Mutating a nanobody against a GrpB family protein

The target is a GrpB family protein from Mammaliicoccus sciuri.

Target sequence: KGLIKIKKVNIEKYNLYWVNLFAKESNNIKSIFGDELHSIHHIGSTSIPHISAKPIIDIMPIVNNIDNVDKYNHDFEKFDYDVHGEYGIVNRRYFTKLDKETNKKLYHVHVYDCKDDKNINRHLAFRDFLIEFPEVAK

Starting nanobody (numbered sequentially, like the target): DVQLVESGGGLVQPGGSLRLSCAASESISGVDFDAWYRQGPGEQRELVAVIFGSGTTAYADSVKGRFTISRDNAKNMVYLLMSNLRPEDTAVYYCNRNFGIPWGQGTQVTVSS

The two are predicted to dock like this:
């Protein structure tokens, strides 16, 4: 057993390019959901300016009816997403996409119903708090 | 139908200043961020400044310290104050938000050397 098998933790300084990656991939997700899409948000650590984070883009599409989302699983697969269903959170749909060059996770997509205030607020309130109070995040 | 209309561009000498405006047809409420992009001749469109719902901002390295993004929620306006302009800032400037609403016509900024 090696003493430490550190796969270098890929923590990067805040990079404005993460906003660009979110915006670009959000267009793909909008093309998948069409009128089902209510809104879409950048969440997680890469959505918090001026902090270091793993370069994983967490995206939260909010849909009009979560029961309709499974109809789009094949469309997500066409954009190279892996489909995970609820993956431990009832009434969520979870999708992931790898960076083809590094084979590391690049996009995590968390889909919630527009009426799922608890889950939506958990993500948005955490993000917004750390954006407003960056000393807490550091 | 959200529309964004850019204005305020023009011809300016190096070292000069301009303020660009972005008028939105609908409320900014519920928008995670607004952003300014630019596209120089023969170049790809690049993100230069972003302002989040909280008012926090971030900038591309090429414009830090010279450009300031701001927002007036009551007027549905987003601004880009550009100071100490350089010839390489010559571009068509575009605003956009959260995700790809259709691009507007943009506003041309020309910094003549």
């Amino acid at each position: 057993k090696g003493l430490i098998k550190i796969k270098k933790v890929n923590i990067e300084k805040y990079n404005l390019y993460w906003v660009n990656l979110f915006a670009k991939e959000s267009n793909n997700i909008k093309s998948i959901f069409g009128d089902e899409l209510h809104s879409i948000h950048h969440i997680g650590s890469t959505s918090i300016p001026h902090i270091s984070a793993k370069p994983i883009i967490d995206i939260m599409p909010i849909v009009n009816n979560i029961d309709n989302v499974d109809k789009y699983n094949h469309d997500f697969e066409k954009f190279d997403y892996d489909v995970h269903g609820e993956y431990g959170i009832v009434n969520r749909r979870y999708f992931t996409k790898l960076d083809k060059e590094t084979n590391k996770k690049l996009y995590h997509v968390h889909v919630y119903d527009c009426k799922d205030d608890k889950n939506i607020n958990r993500h948005l309130a955490f993000r917004d708090f750390l954006i407003e109070f960056p000393e807490v995040a550091k | 139908d959200v529309q964004l209309v850019e204005s305020g561009g023009g011809l300016v000498q190096p070292g000069g200043s301009l303020r660009l405006s972005c008028a939105a047809s609908e409320s900014i409420s519920g928008v995670d961020f607004d952003a300014w992009y630019r596209q120089g001749p023969g170049e790809q469109r690049e993100l230069v400044a972003v302002i989040f719902g909280s008012g926090t901002t971030a900038y591309a390295d090429s414009v830090k310290g010279r450009f300031t993004i701001s927002r007036d929620n009551a007027k549905n306006m987003v601004y880009l104050l550009m100071s100490n302009l350089r010839p390489e800032d010559t571009a068509v400037y575009y605003c956009n938000r959260n995700f790809g609403i259709p691009w507007g016509q943009g506003t041309q900024v020309t910094v003549s050397s």

The structures and binding effects here may be plausible, but all are computed, not measured.

1. Do you think Phe52→Trp and Asn98→Gln push the binder's predicted affinity up or down? Up, and this mutant becomes the baseline. In CDR2, Phe52 rests on the target's Pro49, while the larger Trp also reaches Val19 and Ile131. In CDR3, Gln98 gives up the hydrogen bond Asn made to the backbone of target Ile40 and only brushes that area. The binder's Ser54 also picks up target Glu132. Broader hydrophobic contact from Trp is a likely explanation, though the two mutations arrive together.

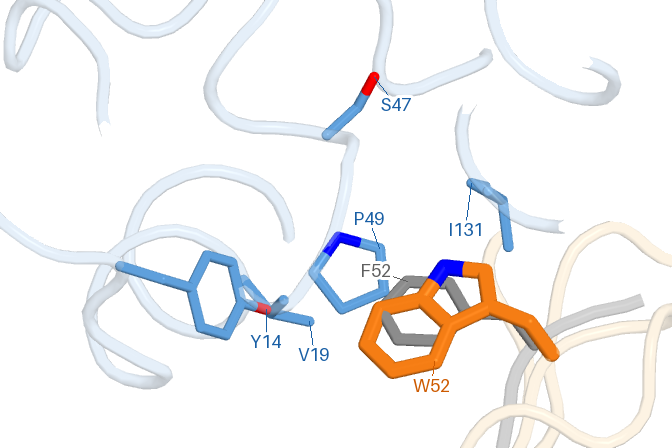
Phe52→Trp near target Val19, Pro49 and Ile131, with the old side chain gray, the new one orange and target residues blue. Dashes in these pictures mark polar contacts in a single prediction; the text counts only contacts that most of the models share.

2. Could Trp52→Met and Gly100→Glu cost the binder some of its grip? Yes, the predicted grip loosens sharply, and the binder docks differently. Met52 trades Trp's three hydrophobic partners for the target's Val136. CDR3's Gly100 only grazes target Lys30, whereas Glu100 lies against Tyr94 and hydrogen bonds to Arg92 through its own backbone. Losing the broad ring, adding a charge, or both may unseat the original pose.

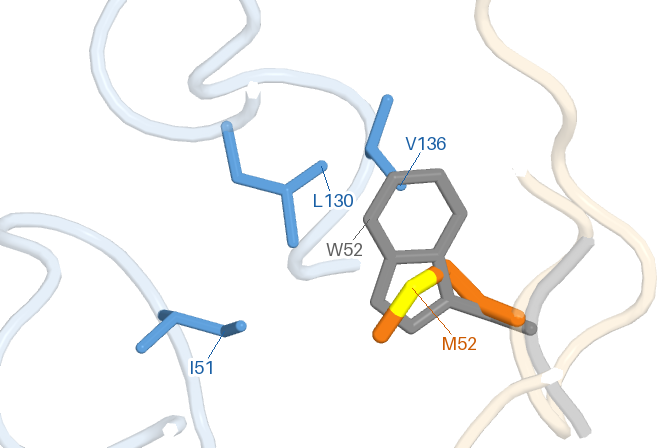
Trp52→Met in an overlay of the two binders, with target Ile51, Leu130 and Val136.

3. Quick check on Ser54→Lys: predicted gain, loss, or wash? A wash, so the baseline stays. This CDR2 serine sits against the target's Glu132, and a lysine might seem a natural partner for that acid. But Lys54 hardly reaches it and forms no salt bridge. Nearby opposite charges do not necessarily pair up.

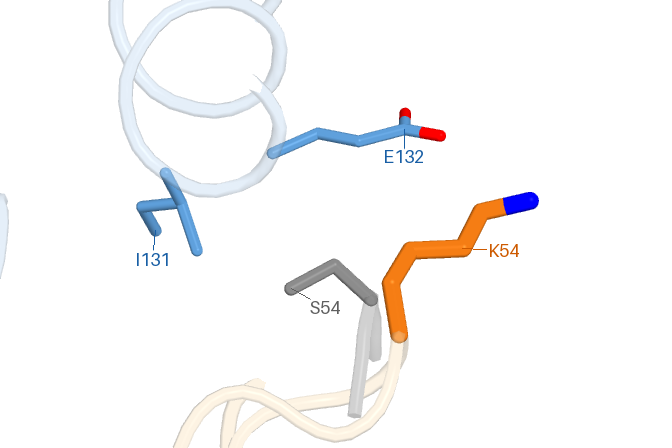
Ser54→Lys beside target Ile131 and Glu132.

4. Which way does Thr57→Leu move the modelled affinity? Down, a long way. This CDR2 residue hydrogen bonds to the target's His50 through its backbone, and Leu keeps that bond. The binder's Phe99 even adds a contact with target Ser26. The contacts don't explain the drop, though threonine's branched shape or hydroxyl may help hold the binder's own structure.

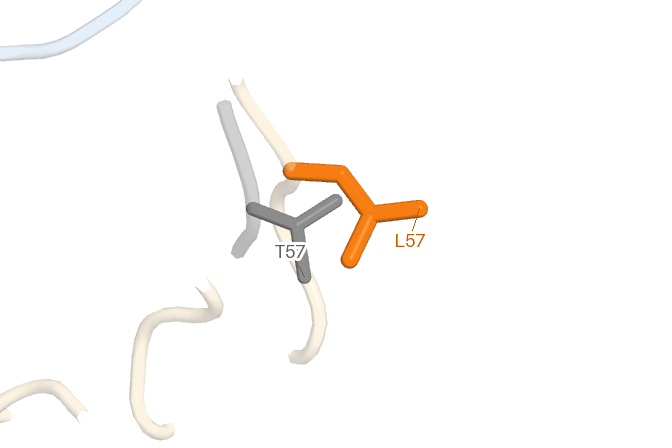
Thr57→Leu, with no target residue close enough to draw.

5. Might Trp52→Arg and Ala58→Ile weaken the binder's hold? Yes, the modelled hold is far weaker, and the pose shifts. Arg52 leaves the target's Val19, Pro49 and Ile131 to hydrogen bond with His42. In CDR2, Ile58 presses on target Tyr14, Leu16 and Pro49, where Ala only skims the surface. Other contacts reshuffle, with the binder's Val50 moving from target Leu16 to Val19 and its Thr56 leaving Pro49. A charge probably suits Trp's greasy patch poorly, and extra bulk at 58 may also displace the binder.

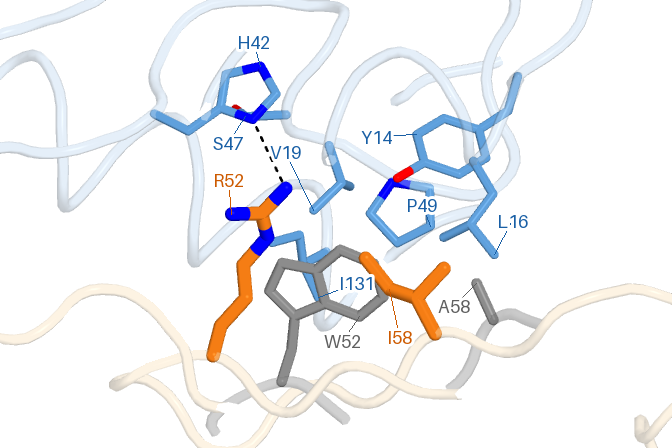
Trp52→Arg and Ala58→Ile among target Tyr14, Leu16, Val19, His42, Pro49 and Ile131.

6. Are Thr56→Asp and Tyr59→Trp a predicted gain, loss, or wash? A large loss, with no reliable pose to inspect. Both sit in CDR2. In the baseline, Thr56 rests on the target's Pro49 and hydrogen bonds to the backbone of Ile131, while Tyr59 just brushes Leu16. Asp lacks threonine's methyl and normally cannot donate a side-chain hydrogen bond, so it is a reasonable suspect, but the bulkier Trp59 could share the blame.

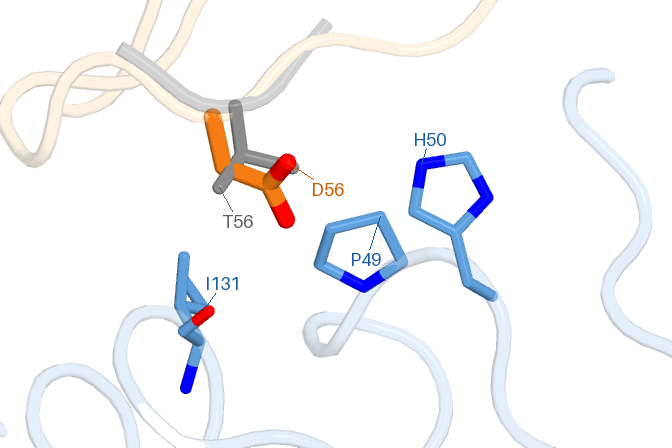
Thr56→Asp near target Pro49, His50 and Ile131.

7. What's your guess for Ser54→Thr, affinity up or down? Neither, the prediction suggests, and Ser stays. With its extra methyl, Thr keeps serine's contact with the target's Glu132 and adds Ile131. The backbone of binder Gly100 also finds target Lys30. Since Ser, Lys and Thr fare alike, position 54 seems to carry little of the interface.

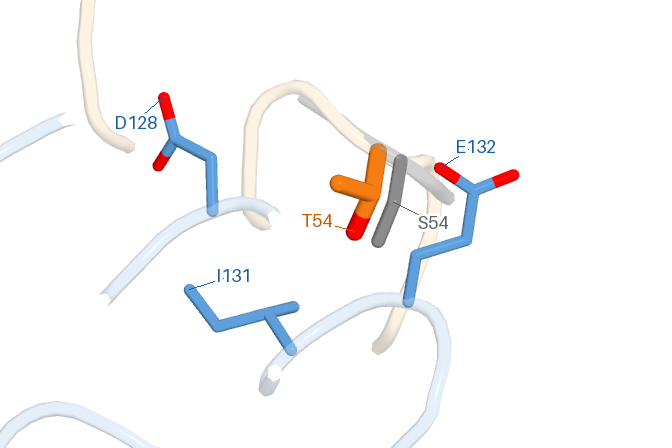
Ser54→Thr alongside target Asp128, Ile131 and Glu132.

8. Could Trp52→Asn and Thr57→Val loosen the grip? Yes, the computed grip loosens, and the binder adopts another pose. Asn52 abandons Trp's hydrophobic patch and hydrogen bonds to the backbone of target Val136. Val57 barely meets that same residue and loses Thr's backbone bond to target His50. A small polar amide is an unlikely substitute for Trp, although position 57 has already proved sensitive on its own.

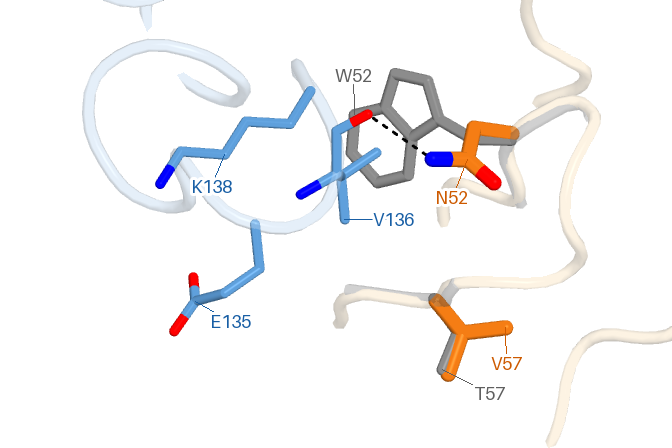
Trp52→Asn and Thr57→Val in an overlay of the two binders, with target Glu135, Val136 and Lys138.

9. How about Phe33→Trp with Ile101→Ala: gain, loss, or wash? A large predicted gain, and both mutations join the baseline. In CDR1, Trp33 lies on the same helical target residues as Phe, Val19 and Phe22, perhaps covering them more fully. CDR3's position 101 makes no consistent target contact as either Ile or Ala. Meanwhile, the binder's Gln98 gains a hydrogen bond to the backbone of target Ile40, and its Ser54 lets go of Glu132. A better fit at 33 and a resettled CDR3 are both plausible, and this mutant cannot separate them.

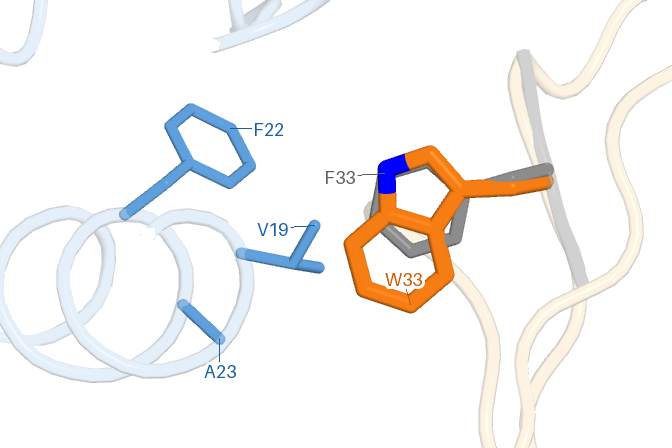
Phe33→Trp next to target Val19, Phe22 and Ala23.

10. Would you expect Val50→Phe and Phe99→Met to raise or lower affinity? The prediction falls steeply, and the pose shifts. CDR2's Val50 sits on the target's Leu16, but Phe lands on Val19 and Phe22, and binder Trp33 loses Val19. In CDR3, Phe99 spans target Leu37, His38, Ser39 and Ile40. Met keeps only Ile40 of these, turning toward Asn27 and Lys30. Binder Thr57 also loses its bond to His50. Crowding at 50 and the loss of a flat ring at 99 could each contribute.

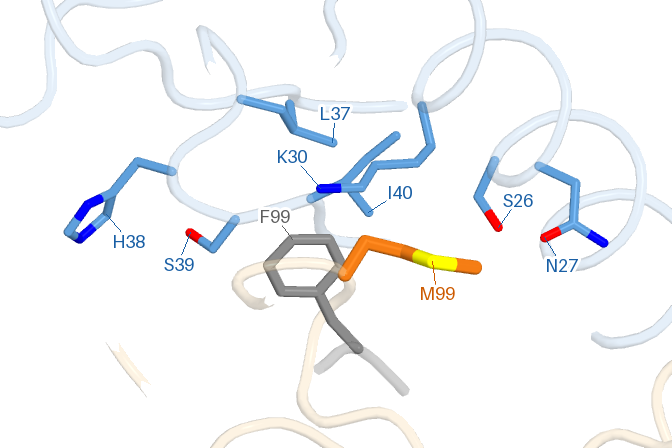
Phe99→Met with target Asn27, Lys30 and the stretch from Leu37 to Ile40.

11. Do Val50→Leu and Trp52→Phe cost the binder any grip? Yes, the grip is predicted to slacken. Leu50 keeps the target's Leu16 and adds Val19, while Phe52 holds Pro49 and Ile131 but gives up Val19. The binder's Thr56 also slips off Pro49. Val19 thus changes hands, but the combination seems to fit less well than a small Val beside a large Trp.

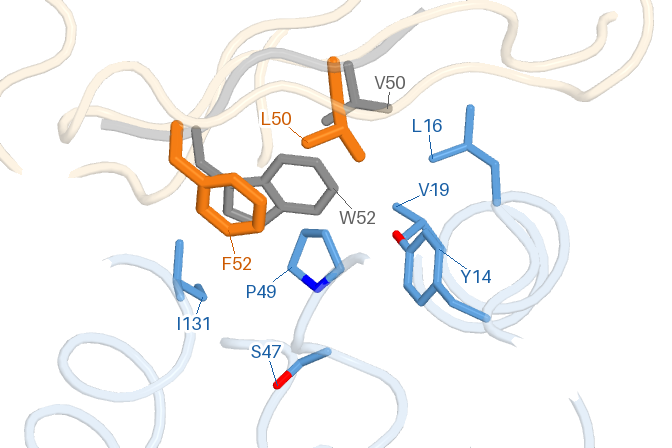
Val50→Leu and Trp52→Phe near target Leu16, Val19, Pro49 and Ile131.

12. A quick call on Gln98→Glu: gain, loss, or wash? A heavy loss in the prediction. Gln's amide can donate a hydrogen bond to the backbone of target Ile40, which the similarly shaped carboxylate cannot. The pose shifts, leaving Glu98 near a like charge, the target's Asp58, with a backbone bond to Arg122. The binder's Asp32 loses both its hydrogen bond to target His41 and its salt bridge to Arg127. Since His41 and Arg127 lose their partner over a change elsewhere, the damage appears to spread well beyond position 98.

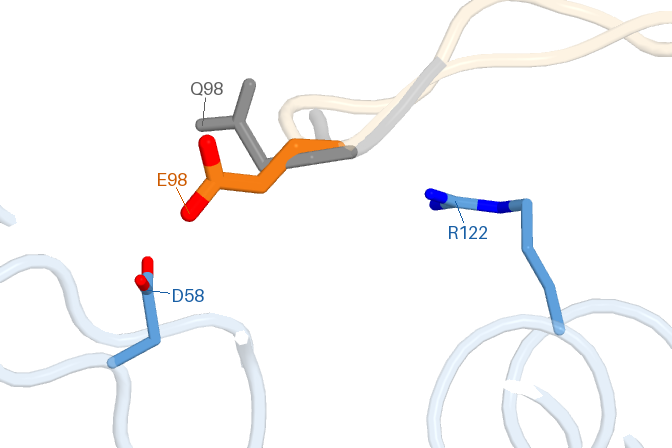
Gln98→Glu in an overlay of the two binders, with target Asp58 and Arg122.

13. Where would you put Asp34→Met, up or down? Up in predicted affinity, and it is carried into the baseline. Neither residue at this CDR1 position touches the target consistently. What changes is CDR3, where Phe99 now leans on the target's Lys30 and the backbone of Gly100 hydrogen bonds to it. The effect looks indirect: swapping a charge for a hydrophobic side chain may help the binder's loops settle.

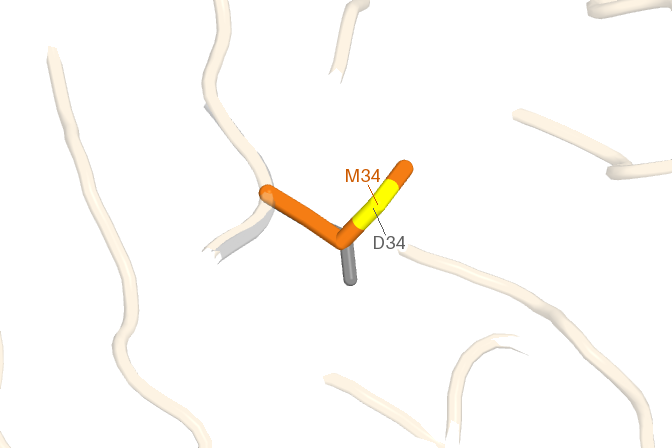
Asp34→Met, with no target residue near enough to show.

14. Could Gln98→His weaken the grip? No, the modelled grip stays about the same, and Gln is kept. Gln98 rests on the target's Phe22 and hydrogen bonds to the backbone of Ile40. His makes only glancing contact with those two, Ser26 and His41. That hydrogen bond therefore seems dispensable, which suggests that Glu's trouble is more its negative charge than the missing bond.

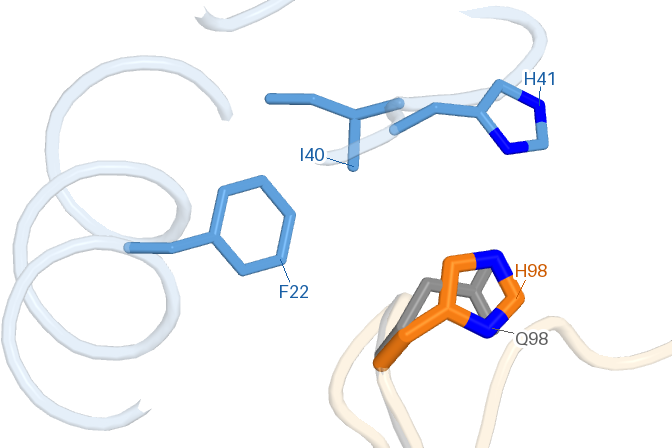
Gln98→His beside target Phe22, Ile40 and His41.

15. Gain, loss, or wash for Thr56→Ile plus Ala58→Leu? A large predicted loss. Ile56 touches the target's Pro49 and Ile131 but has no hydroxyl for Thr's bond to the Ile131 backbone. Leu58 presses on target Tyr14, Leu16, Pro49 and His50, far more than Ala does. Around them, the binder's Val50 loses Leu16, Trp52 loses Ile131 and Thr57 loses its bond to His50. A new salt bridge from binder Asp1 to target Lys30 does not compensate. As with Ile58, the bulk may wedge CDR2 away, though neither replacement at 58 is tested alone.

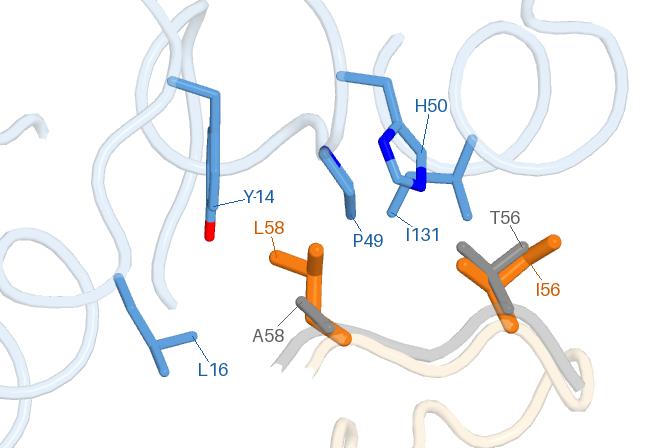
Thr56→Ile and Ala58→Leu with target Tyr14, Leu16, Pro49, His50 and Ile131.

16. Do Tyr59→Phe and Phe99→Asn send affinity up or down? Down, according to the prediction. Position 59 skims the target's Leu16 with either ring. Asn99 exchanges Phe's broad contact with target Lys30 and Leu37 through Ile40 for hydrogen bonds to Lys30 and the Ile40 backbone. The binder's Asp32 also sits less snugly on target His41. The new polar bonds probably fail to repay the lost aromatic surface, although Tyr59's hydroxyl may matter too.

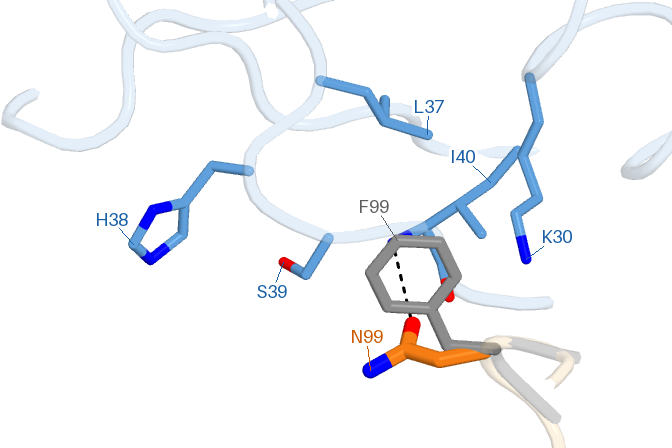
Phe99→Asn near target Lys30, Leu37, His38, Ser39 and Ile40.

17. Might Asp32→Tyr and Gln98→Tyr cost some grip? Yes, a great deal of the predicted grip. CDR1's Asp32 hydrogen bonds to the target's His41 and pairs with Arg127. Tyr32 gives up both bonds, instead touching His42, Ser47, Arg127 and Ile131 and bonding to the Ser47 backbone. Tyr98 keeps target Phe22 but drops the Ile40 bond. The binder's Trp33 also loses Phe22, and its CDR3 lets go of Lys30. The missing salt bridge is a likely cause, and two added rings may crowd their neighbors as well.

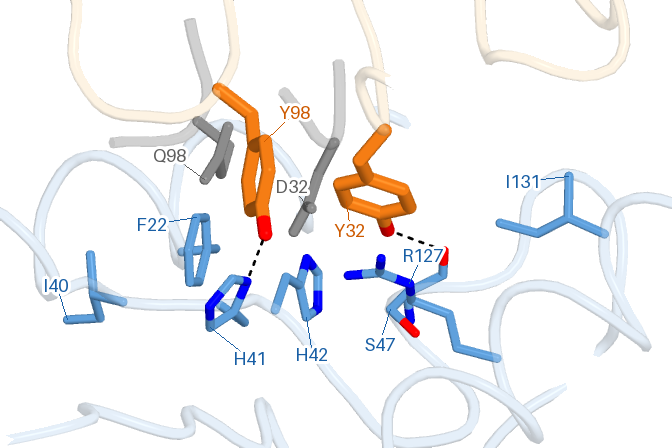
Asp32→Tyr and Gln98→Tyr among target Phe22, Ile40, His41, Ser47 and Arg127.

18. And Trp52→Leu: gain, loss, or wash? A large predicted loss, and no trustworthy pose emerges. Leu is hydrophobic, but presumably too small to bridge the target's Val19, Pro49 and Ile131 as Trp does. With nothing else mutated, this is the clearest sign that position 52 needs a broad ring, and it fits the setbacks in mutants carrying Met, Arg, Asn or Phe there.

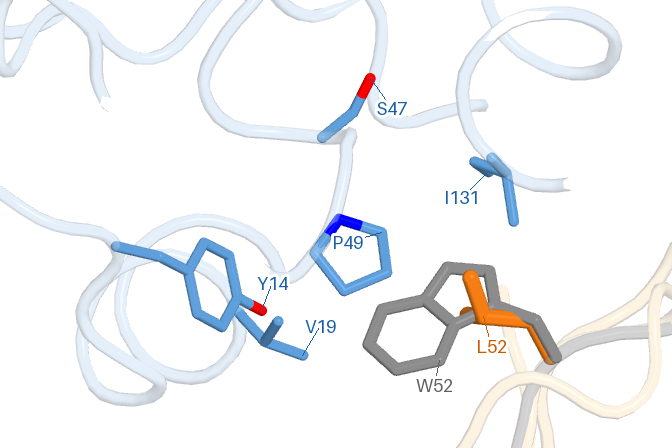
Trp52→Leu overlaid on the baseline pose, with target Tyr14, Val19, Ser47, Pro49 and Ile131.

The best design overall is mutant 13, which carries Phe33→Trp, Asp34→Met, Phe52→Trp, Asn98→Gln and Ile101→Ala. It is predicted to bind far better than the starting nanobody, with a confidently modelled interface.

Final sequence: DVQLVESGGGLVQPGGSLRLSCAASESISGVDWMAWYRQGPGEQRELVAVIWGSGTTAYADSVKGRFTISRDNAKNMVYLLMSNLRPEDTAVYYCNRQFGAPWGQGTQVTVSS

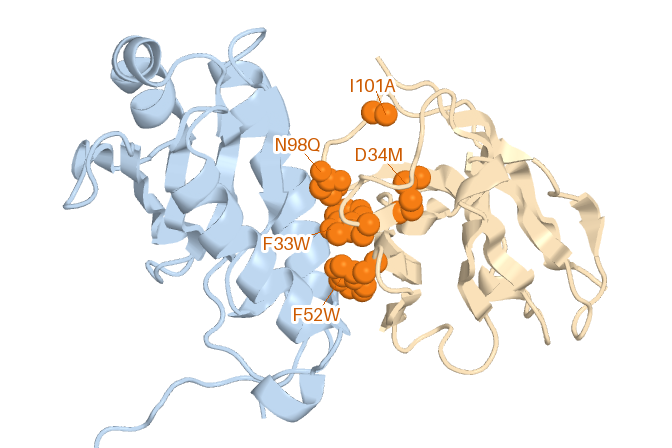
The final complex, with the target pale blue, the binder pale orange and side chains that differ from the start as orange spheres.

So what does this target want? The predictions favor broad aromatic side chains in three places: binder Trp52 across target Val19, Pro49 and Ile131, Trp33 on Val19 and Phe22, and Phe99 along Lys30 and Leu37 through Ile40. The binder's Val50 and framework Leu47 cover target Leu16. The evidence is most direct for Trp52, since 33, 50 and 99 change only in pairs.

Around that core, they favor keeping the binder's polar anchors: Asp32 for target His41 and Arg127, Thr56 for the Ile131 backbone, and Thr57, whose backbone meets His50. Position 98 takes Gln or His, and 54 accepts Ser, Thr or Lys. Residues without steady target contact count too, with Met favored over Asp at 34.

They argue against a negative charge at 98, leucine at 57, a smaller or non-aromatic residue at 52 and, less certainly, extra bulk at 50 or 58. New contacts tend not to pay when they displace the ones that already hold the pose.